# Substitutions in a minibinder against a lipoyl-binding domain

Target, from a lipoyl-binding domain-containing protein of Betaproteobacteria: MHDVTLDPHLWLTLEAGDQARLERWLVSEGDVVHAGELLAQARLVHQTVDIAAPHAGVIESILVAAGERIARGAVLAQIVPL

Starting binder, a helical design of 65 residues: SNMEALKRFAPIYHEIADKYAGDREGYIAAMKQLIKDAKEEVMDERQKRKLVSILEEYLQEAEAQ

Computed backbone of the complex, before any changes:
Amino acid sequence: MHDVTLDPHLWLTLEAGDQARLERWLVSEGDVVHAGELLAQARLVHQTVDIAAPHAGVIESILVAAGERIARGAVLAQIVPL
Amino acid sequence: SNMEALKRFAPIYHEIADKYAGDREGYIAAMKQLIKDAKEEVMDERQKRKLVSILEEYLQEAEAQ
């Protein structure tokens, strides 16, 4: 089981009070994904960040819905590796 | 459901990989059967194609050594 998170380095570039938000999901729970497949996009203050699959697998769960704020270190989804 | 069927294939693949570690011929036979099962059981054509493509890559790697 692999946890999908926003790249921790992105949080280092943000100021106190800045927010990250899950903008959209391109996949659903139960979907098969290839390594590098685009899963979601997050909105940071001045940029959109692509979130890609770290490896081939099956989306086990989506834990942060589109439109929701992403807390630092939040798990966005879980993938069962193939 | 179709989603639950897809989720089953990852654990089954790992069981095959564990069971047939060091047994190339057994792994190849089991992977061929897993691919056949995926083609028969997965109803969503897009998800079936992606799953089968991944499993076929693994099979090809084993066959090529």
């Amino acid at each position: 089981m692999h946890d999908v998170t926003l790249d921790p380095h992105l949080w280092l570039t943000l100021e106190a009070g800045d927010q990250a938000r899950l903008e959209r999901w391109l996949v659903s729970e139960g979907d098969v994904v290839h390594a590098g497949e685009l899963l979601a996009q997050a909105r940071l203050v001045h940029q959109t960040v692509d979130i890609a699959a770290p490896h081939a697998g099956v989306i086990e769960s989506i834990l942060v819905a589109a439109g929701e704020r992403i807390a630092r270190g939040a798990v966005l989804a879980q993938i069962v590796p193939l | 459901s179709n989603m639950e069927a897809l989720k089953r294939f990852a654990p089954i693949y790992h069981e095959i990989a564990d069971k047939y570690a060091g047994d190339r011929e057994g792994y190849i036979a089991a992977m061929k059967q897993l691919i056949k099962d995926a083609k028969e059981e997965v109803m969503d054509e897009r998800q079936k194609r992606k799953l089968v493509s991944i499993l076929e890559e693994y099979l090809q790697e084993a066959e090529a050594q």

The site spans strands and loops of the target, combining nonpolar side chains (Val32, Val58, Val80, Leu82), acidic ones (Asp31, Glu37, Glu60) and exposed backbone. The binder meets it with helices 1 and 3.

All structures and effects on binding described here come from computational prediction, not experiment. Each variant is made from and compared with the baseline, the best design so far.

## p.Ile54Thr

Problem: Is binding predicted to be tighter, looser or the same with p.Ile54Thr?

Solution: Looser. Ile54, on binder helix 3, rests against target His34, Ala56 and Leu82, whereas threonine reaches only Leu82. The smaller, more polar side chain probably covers this patch less well. Ile54 stays.

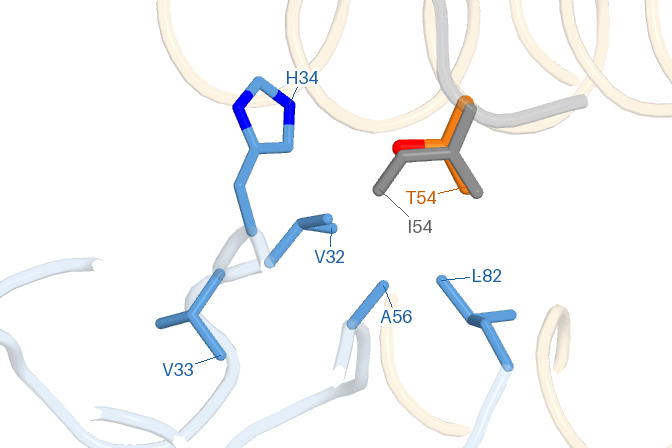
Binder p.Ile54Thr, with the old side chain gray, the new one orange, and target residues including His34, Ala56 and Leu82 blue. Each close-up shows one of several predicted models, with close polar atoms joined by dashes; a bond that most other predictions lack is treated as absent in the text.

## p.Lys50Arg + p.Ile54Thr

Problem: Is p.Lys50Arg + p.Ile54Thr predicted to be affinity-enhancing, affinity-reducing or neutral?

Solution: Strongly affinity-reducing. In the baseline, Lys50 on helix 3 hydrogen-bonds to the target's Val32 backbone and forms a salt bridge with its Glu37, while binder Ile54 covers the neighboring patch. The variant cannot be placed reliably on the target, so its contacts offer no explanation. Neither substitution is kept.

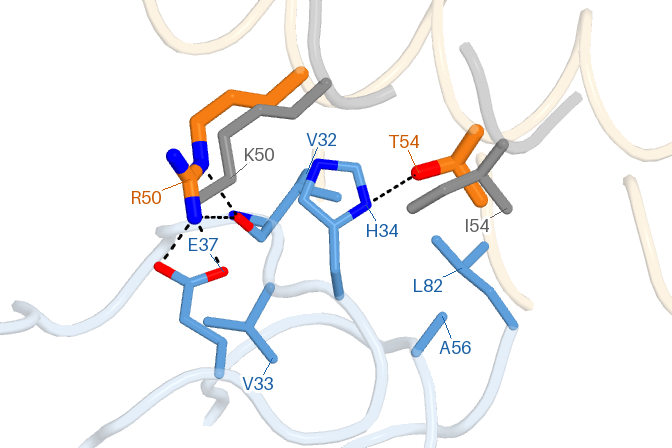
Binder p.Lys50Arg + p.Ile54Thr with target Val32, His34, Glu37 and Leu82.

## p.Leu6Met

Problem: Is the binder expected to bind better with p.Leu6Met?

Solution: No, about the same. Leu6 on binder helix 1 only grazes target Gly30, Val32 and Val58. The longer methionine settles against Gly30 and Val32, but the closer contact brings no clear benefit, and Leu6 remains.

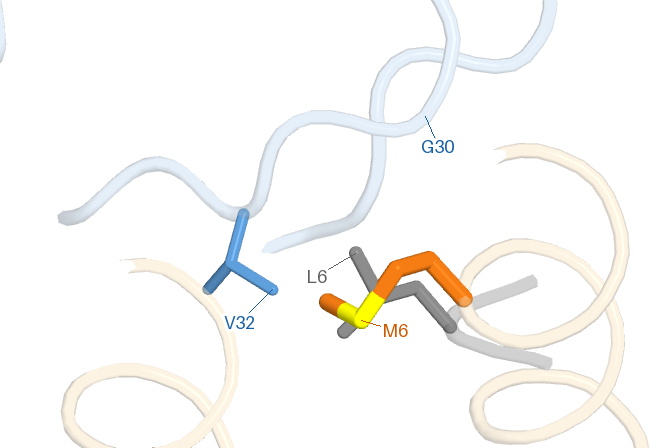
Binder p.Leu6Met with target Gly30 and Val32.

## p.Lys50His

Problem: What is the computed verdict on p.Lys50His: tighter, looser or the same binding?

Solution: Looser. The variant has no dependable bound arrangement. Histidine is shorter than lysine and mostly uncharged, so it plausibly cannot replace the salt bridge from binder Lys50 to target Glu37. The baseline stands.

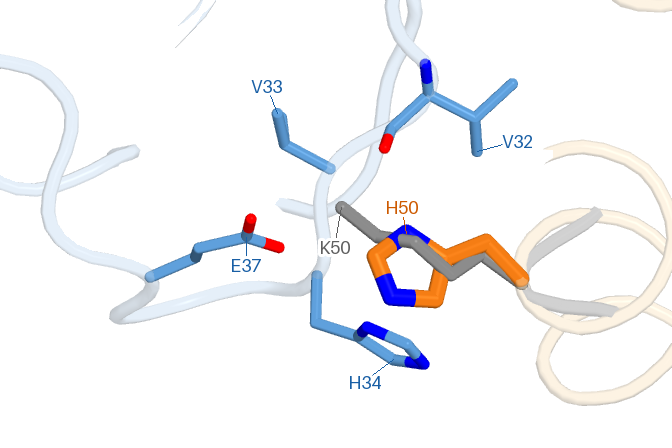
Binder p.Lys50His with target Val32, His34 and Glu37.

## p.Gln47His

Problem: Does the prediction class p.Gln47His as affinity-enhancing, affinity-reducing or neutral?

Solution: Affinity-reducing. Gln47 on binder helix 3 lies against target Asp31 and hydrogen-bonds to the Val32 backbone. Histidine bonds to Asp31 instead. Elsewhere, binder Lys7 loses its bond to the target's Glu60 backbone, while binder Leu6 gains contact with Val32. The lost backbone bonds may outweigh the gains. Gln47 stays.

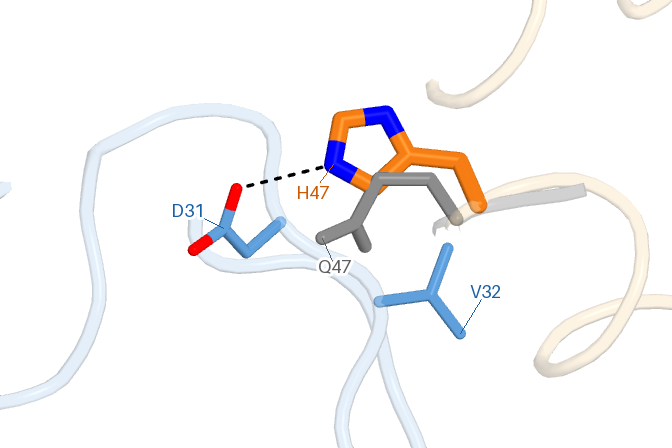
Binder p.Gln47His with target Asp31 and Val32.

## p.Gln47Ala

Problem: Does modelled binding improve with p.Gln47Ala?

Solution: No, it worsens. Alanine's methyl group cannot hydrogen-bond and merely brushes target Val32. Binder Lys7 again loses its bond to target Glu60, although binder Leu6 and His14 gain packing against target Val32 and Leu82, respectively. Both replacements suggest that glutamine's reach to the Val32 backbone matters, and it is retained.

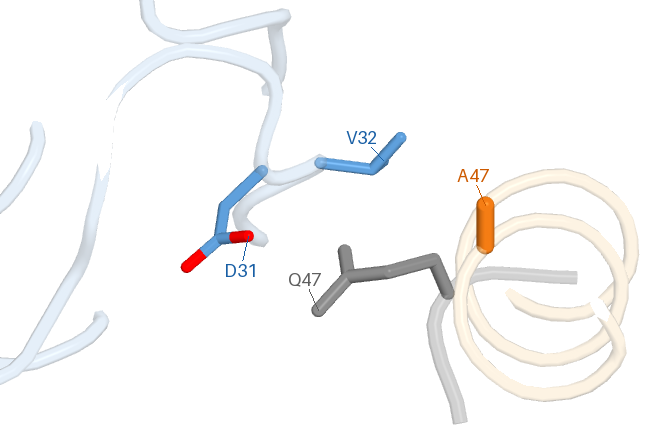
Binder p.Gln47Ala with target Asp31 and Val32.

## p.Arg46Ala + p.Ile54Leu

Problem: Is predicted binding tighter, looser or the same with p.Arg46Ala + p.Ile54Leu?

Solution: Looser. Alanine removes a positive charge on binder helix 3 that lies at the fringe of target Glu37. Leucine keeps position 54 nonpolar but changes the branching that faced target His34, Ala56 and Leu82. Either could contribute, and the variant's placement is too uncertain to show new contacts. Both are dropped.

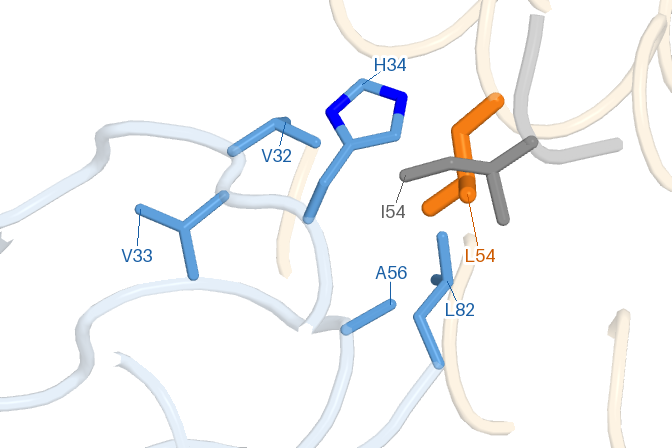
Binder p.Ile54Leu with target His34, Ala56 and Leu82.

## p.Lys7Leu + p.Lys50Arg

Problem: Is p.Lys7Leu + p.Lys50Arg computed to be affinity-enhancing, affinity-reducing or neutral?

Solution: Strongly affinity-enhancing. On binder helix 1, position 7 trades its bond to the target's Glu60 backbone for packing against target Val58 and Val80, a natural match for leucine. Binder Arg50 preserves the Val32 backbone bond and Glu37 salt bridge. Other contacts shift too: binder Leu6 gains target Val32, and His14 replaces Ala10 against target Leu82.

Better burial of nonpolar surface is a likely explanation, although neither substitution is tested alone. Both enter the baseline, even though Arg50 fares badly when paired with Thr54.

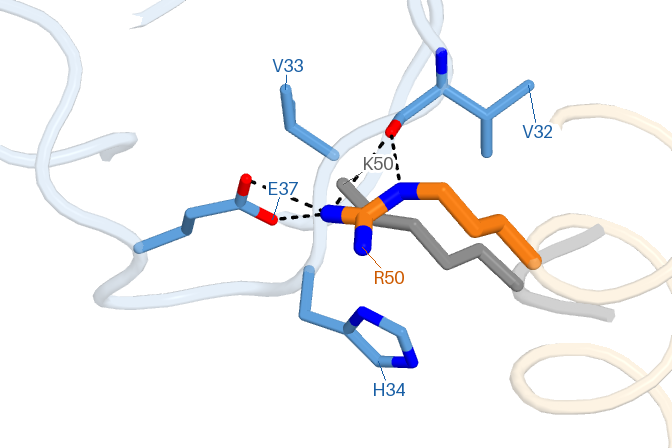
Binder p.Lys50Arg with target Val32, His34 and Glu37.

## p.Met3Arg + p.Leu6Met

Problem: Is the binder predicted to bind better with p.Met3Arg + p.Leu6Met?

Solution: No, worse. Met3 on binder helix 1 touches target Gly30 and Glu60. Arginine adds a salt bridge to target Glu29 and a bond to the Glu60 backbone, while binder Met6 meets target Val32 as leucine does. Binder His14 loses its packing against target Leu82. New polar contacts evidently do not guarantee improvement, though the loss cannot be assigned to either substitution. The baseline is unchanged.

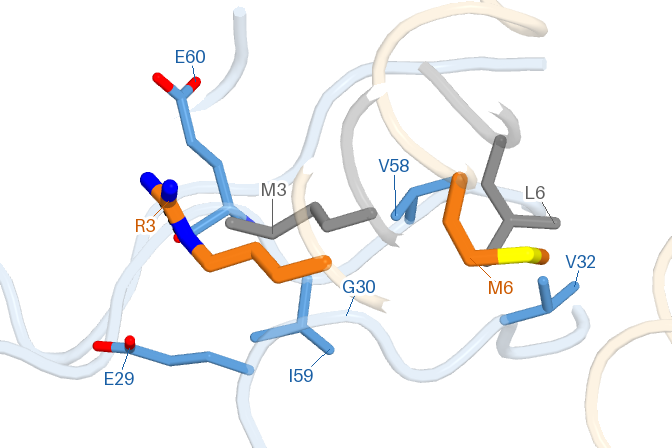
Binder p.Met3Arg + p.Leu6Met with target Glu29, Gly30, Val32 and Glu60.

## p.Leu6Met + p.Leu55Phe

Problem: What is the modelled verdict on p.Leu6Met + p.Leu55Phe: tighter, looser or the same binding?

Solution: Much looser. Binder position 6 still meets target Val32, and Phe55 on helix 3 reaches target Leu82, where Leu55 has no consistent contact. These contacts do not explain the large decline. Neither substitution is carried forward.

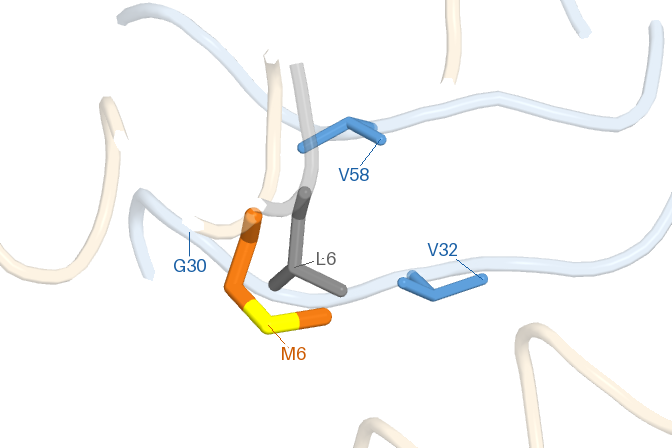
Binder p.Leu6Met with target Gly30, Val32 and Val58.

## p.Leu6Met on the current baseline

Problem: With binder Leu7 and Arg50 in place, is p.Leu6Met predicted to be affinity-enhancing, affinity-reducing or neutral?

Solution: Strongly affinity-reducing. Methionine keeps target Val32 and adds Val58, so contacts alone give no reason. A substitution that is neutral in the starting design is costly here, perhaps because helix 1 now sits differently. It may also contribute to the two preceding losses. Leu6 stays.

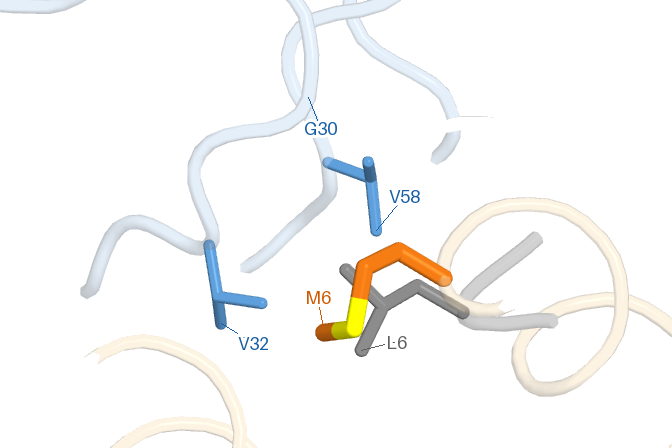
Binder p.Leu6Met beside target Gly30, Val32 and Val58.

## p.Pro11Ala

Problem: Is the binder expected to bind better with p.Pro11Ala?

Solution: Yes, better. Neither residue at binder position 11 makes lasting contact with the target, yet binder Leu6 gains target Val58 and binder Ala10 regains target Leu82. Proline interrupts helical hydrogen bonding, whereas alanine favors it, so a more regular helix 1 may seat these neighbors better. Ala11 joins the baseline.

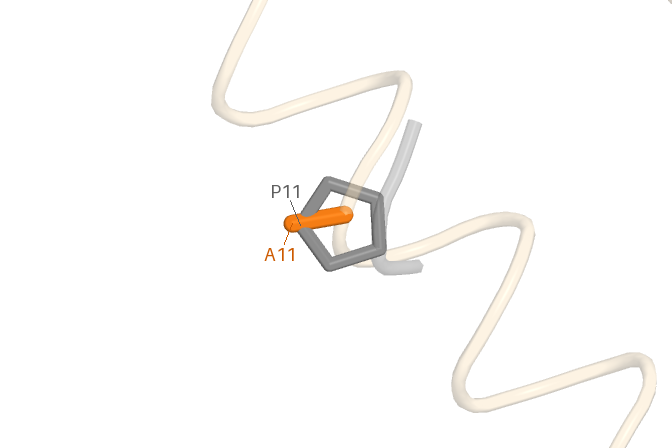
Binder p.Pro11Ala, with no target residue near enough to draw.

## p.Tyr58His

Problem: Is computed binding tighter, looser or the same with p.Tyr58His?

Solution: About the same. At this position on binder helix 3, both rings lie against target Leu82 and hydrogen-bond to its backbone. Histidine appears able to fill tyrosine's role without improving on it, so Tyr58 remains.

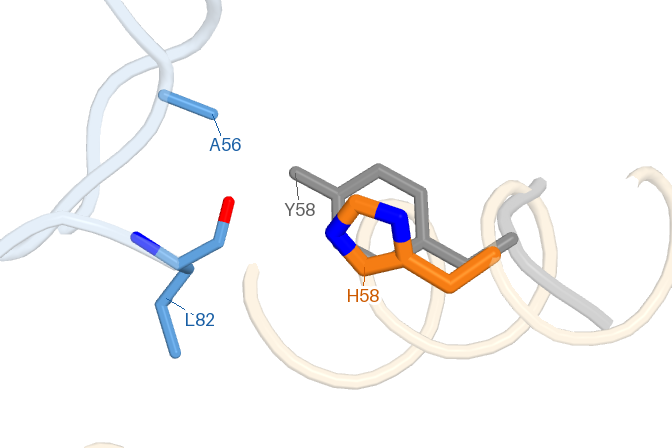
Binder p.Tyr58His with target Ala56 and Leu82.

## p.Glu25Lys + p.Tyr27Phe

Problem: Does the prediction class p.Glu25Lys + p.Tyr27Phe as affinity-enhancing, affinity-reducing or neutral?

Solution: Neutral. Both positions lie on binder helix 2 and make no regular contact with the target before or after. That probably explains why reversing a charge and removing a hydroxyl together change little. The baseline stands.

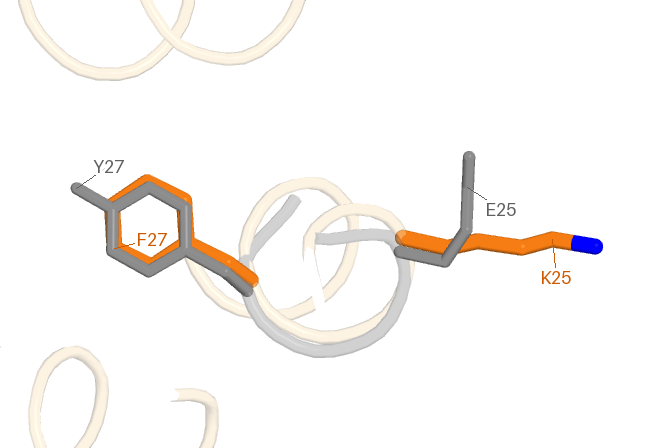
Binder p.Glu25Lys + p.Tyr27Phe, with no target residue near enough to draw.

## p.Tyr27Phe + p.Arg46Lys

Problem: Does modelled binding improve with p.Tyr27Phe + p.Arg46Lys?

Solution: No, it is about the same. Binder position 27 stays aromatic, position 46 stays positive, and neither engages the target consistently in either design. These conservative substitutions are not kept.

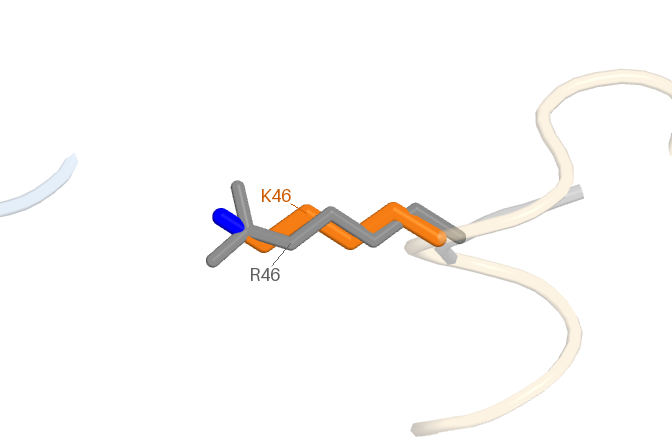
Binder p.Arg46Lys, with no target residue near enough to draw.

## p.Met3Tyr + p.Leu51Lys

Problem: What is the predicted verdict on p.Met3Tyr + p.Leu51Lys: tighter, looser or the same binding?

Solution: Much looser. Binder Tyr3 retains contact with target Gly30 and Glu60 and adds a bond to the Glu60 backbone. On helix 3, however, Leu51 rests against target Leu82, while lysine only skims target Val32. Binder Ala10 also loses Leu82, though Phe9 gains it. Putting a charge into a nonpolar cluster is a plausible cause, but the two substitutions are not separated. Both are dropped.

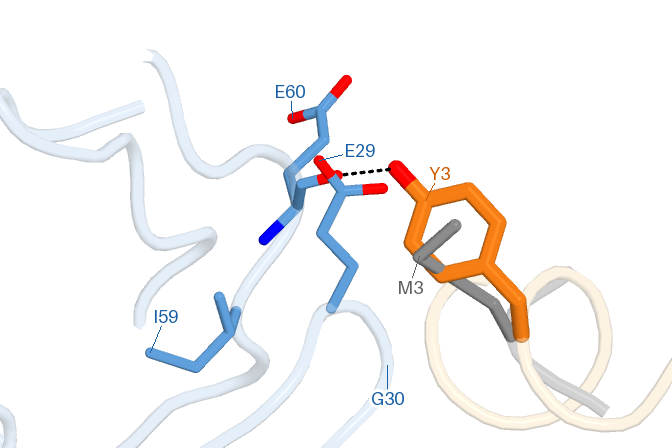
Binder p.Met3Tyr with target Glu29, Gly30 and Glu60.

## p.Lys7Leu + p.Pro11Ala + p.Lys50Arg

The best design overall carries these three substitutions and is predicted to bind far better than the start, with a confidently modelled interface.

Final binder: SNMEALLRFAAIYHEIADKYAGDREGYIAAMKQLIKDAKEEVMDERQKRRLVSILEEYLQEAEAQ

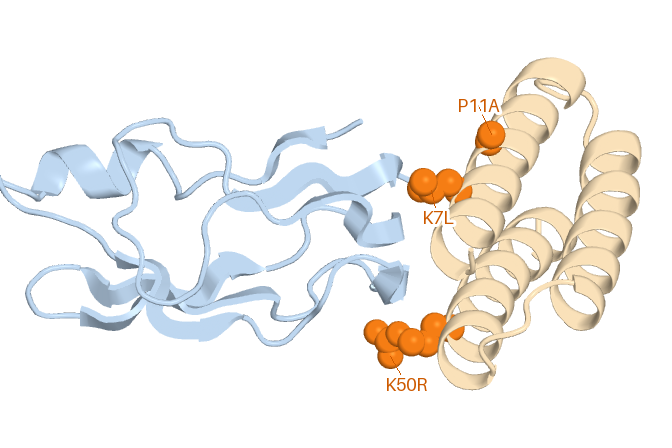
The whole final complex, with the target pale blue, the binder pale orange, and substituted Leu7, Ala11 and Arg50 as orange spheres.

## What this target wants from a binder

The predictions favor nonpolar cover over two areas. Binder Leu6 and Leu7 lie across target Val32, Val58 and Val80, with binder Met3 alongside. Target Leu82 is surrounded by binder Ala10, Tyr13, His14, Leu51, Ile54 and Tyr58. Alanine is preferred to proline at binder position 11, probably because it supports the helix.

They also favor polar side chains that reach the target's backbone. Binder Gln47 and Arg50 both bond to target Val32, and the long, positive Arg50 also pairs with target Glu37. Binder His14 bonds to target Pro81, and either tyrosine or histidine at binder position 58 bonds to target Leu82.

In the binder, the predictions argue against threonine at 54, histidine at 50, histidine or alanine at 47, and methionine at 6 once Leu7 and Arg50 are present. Lysine at 51 and leucine at 54 are suspect, but appear only in paired substitutions. Extra contacts alone are a poor guide to predicted affinity, and a substitution tolerated on one baseline needs checking again on the next.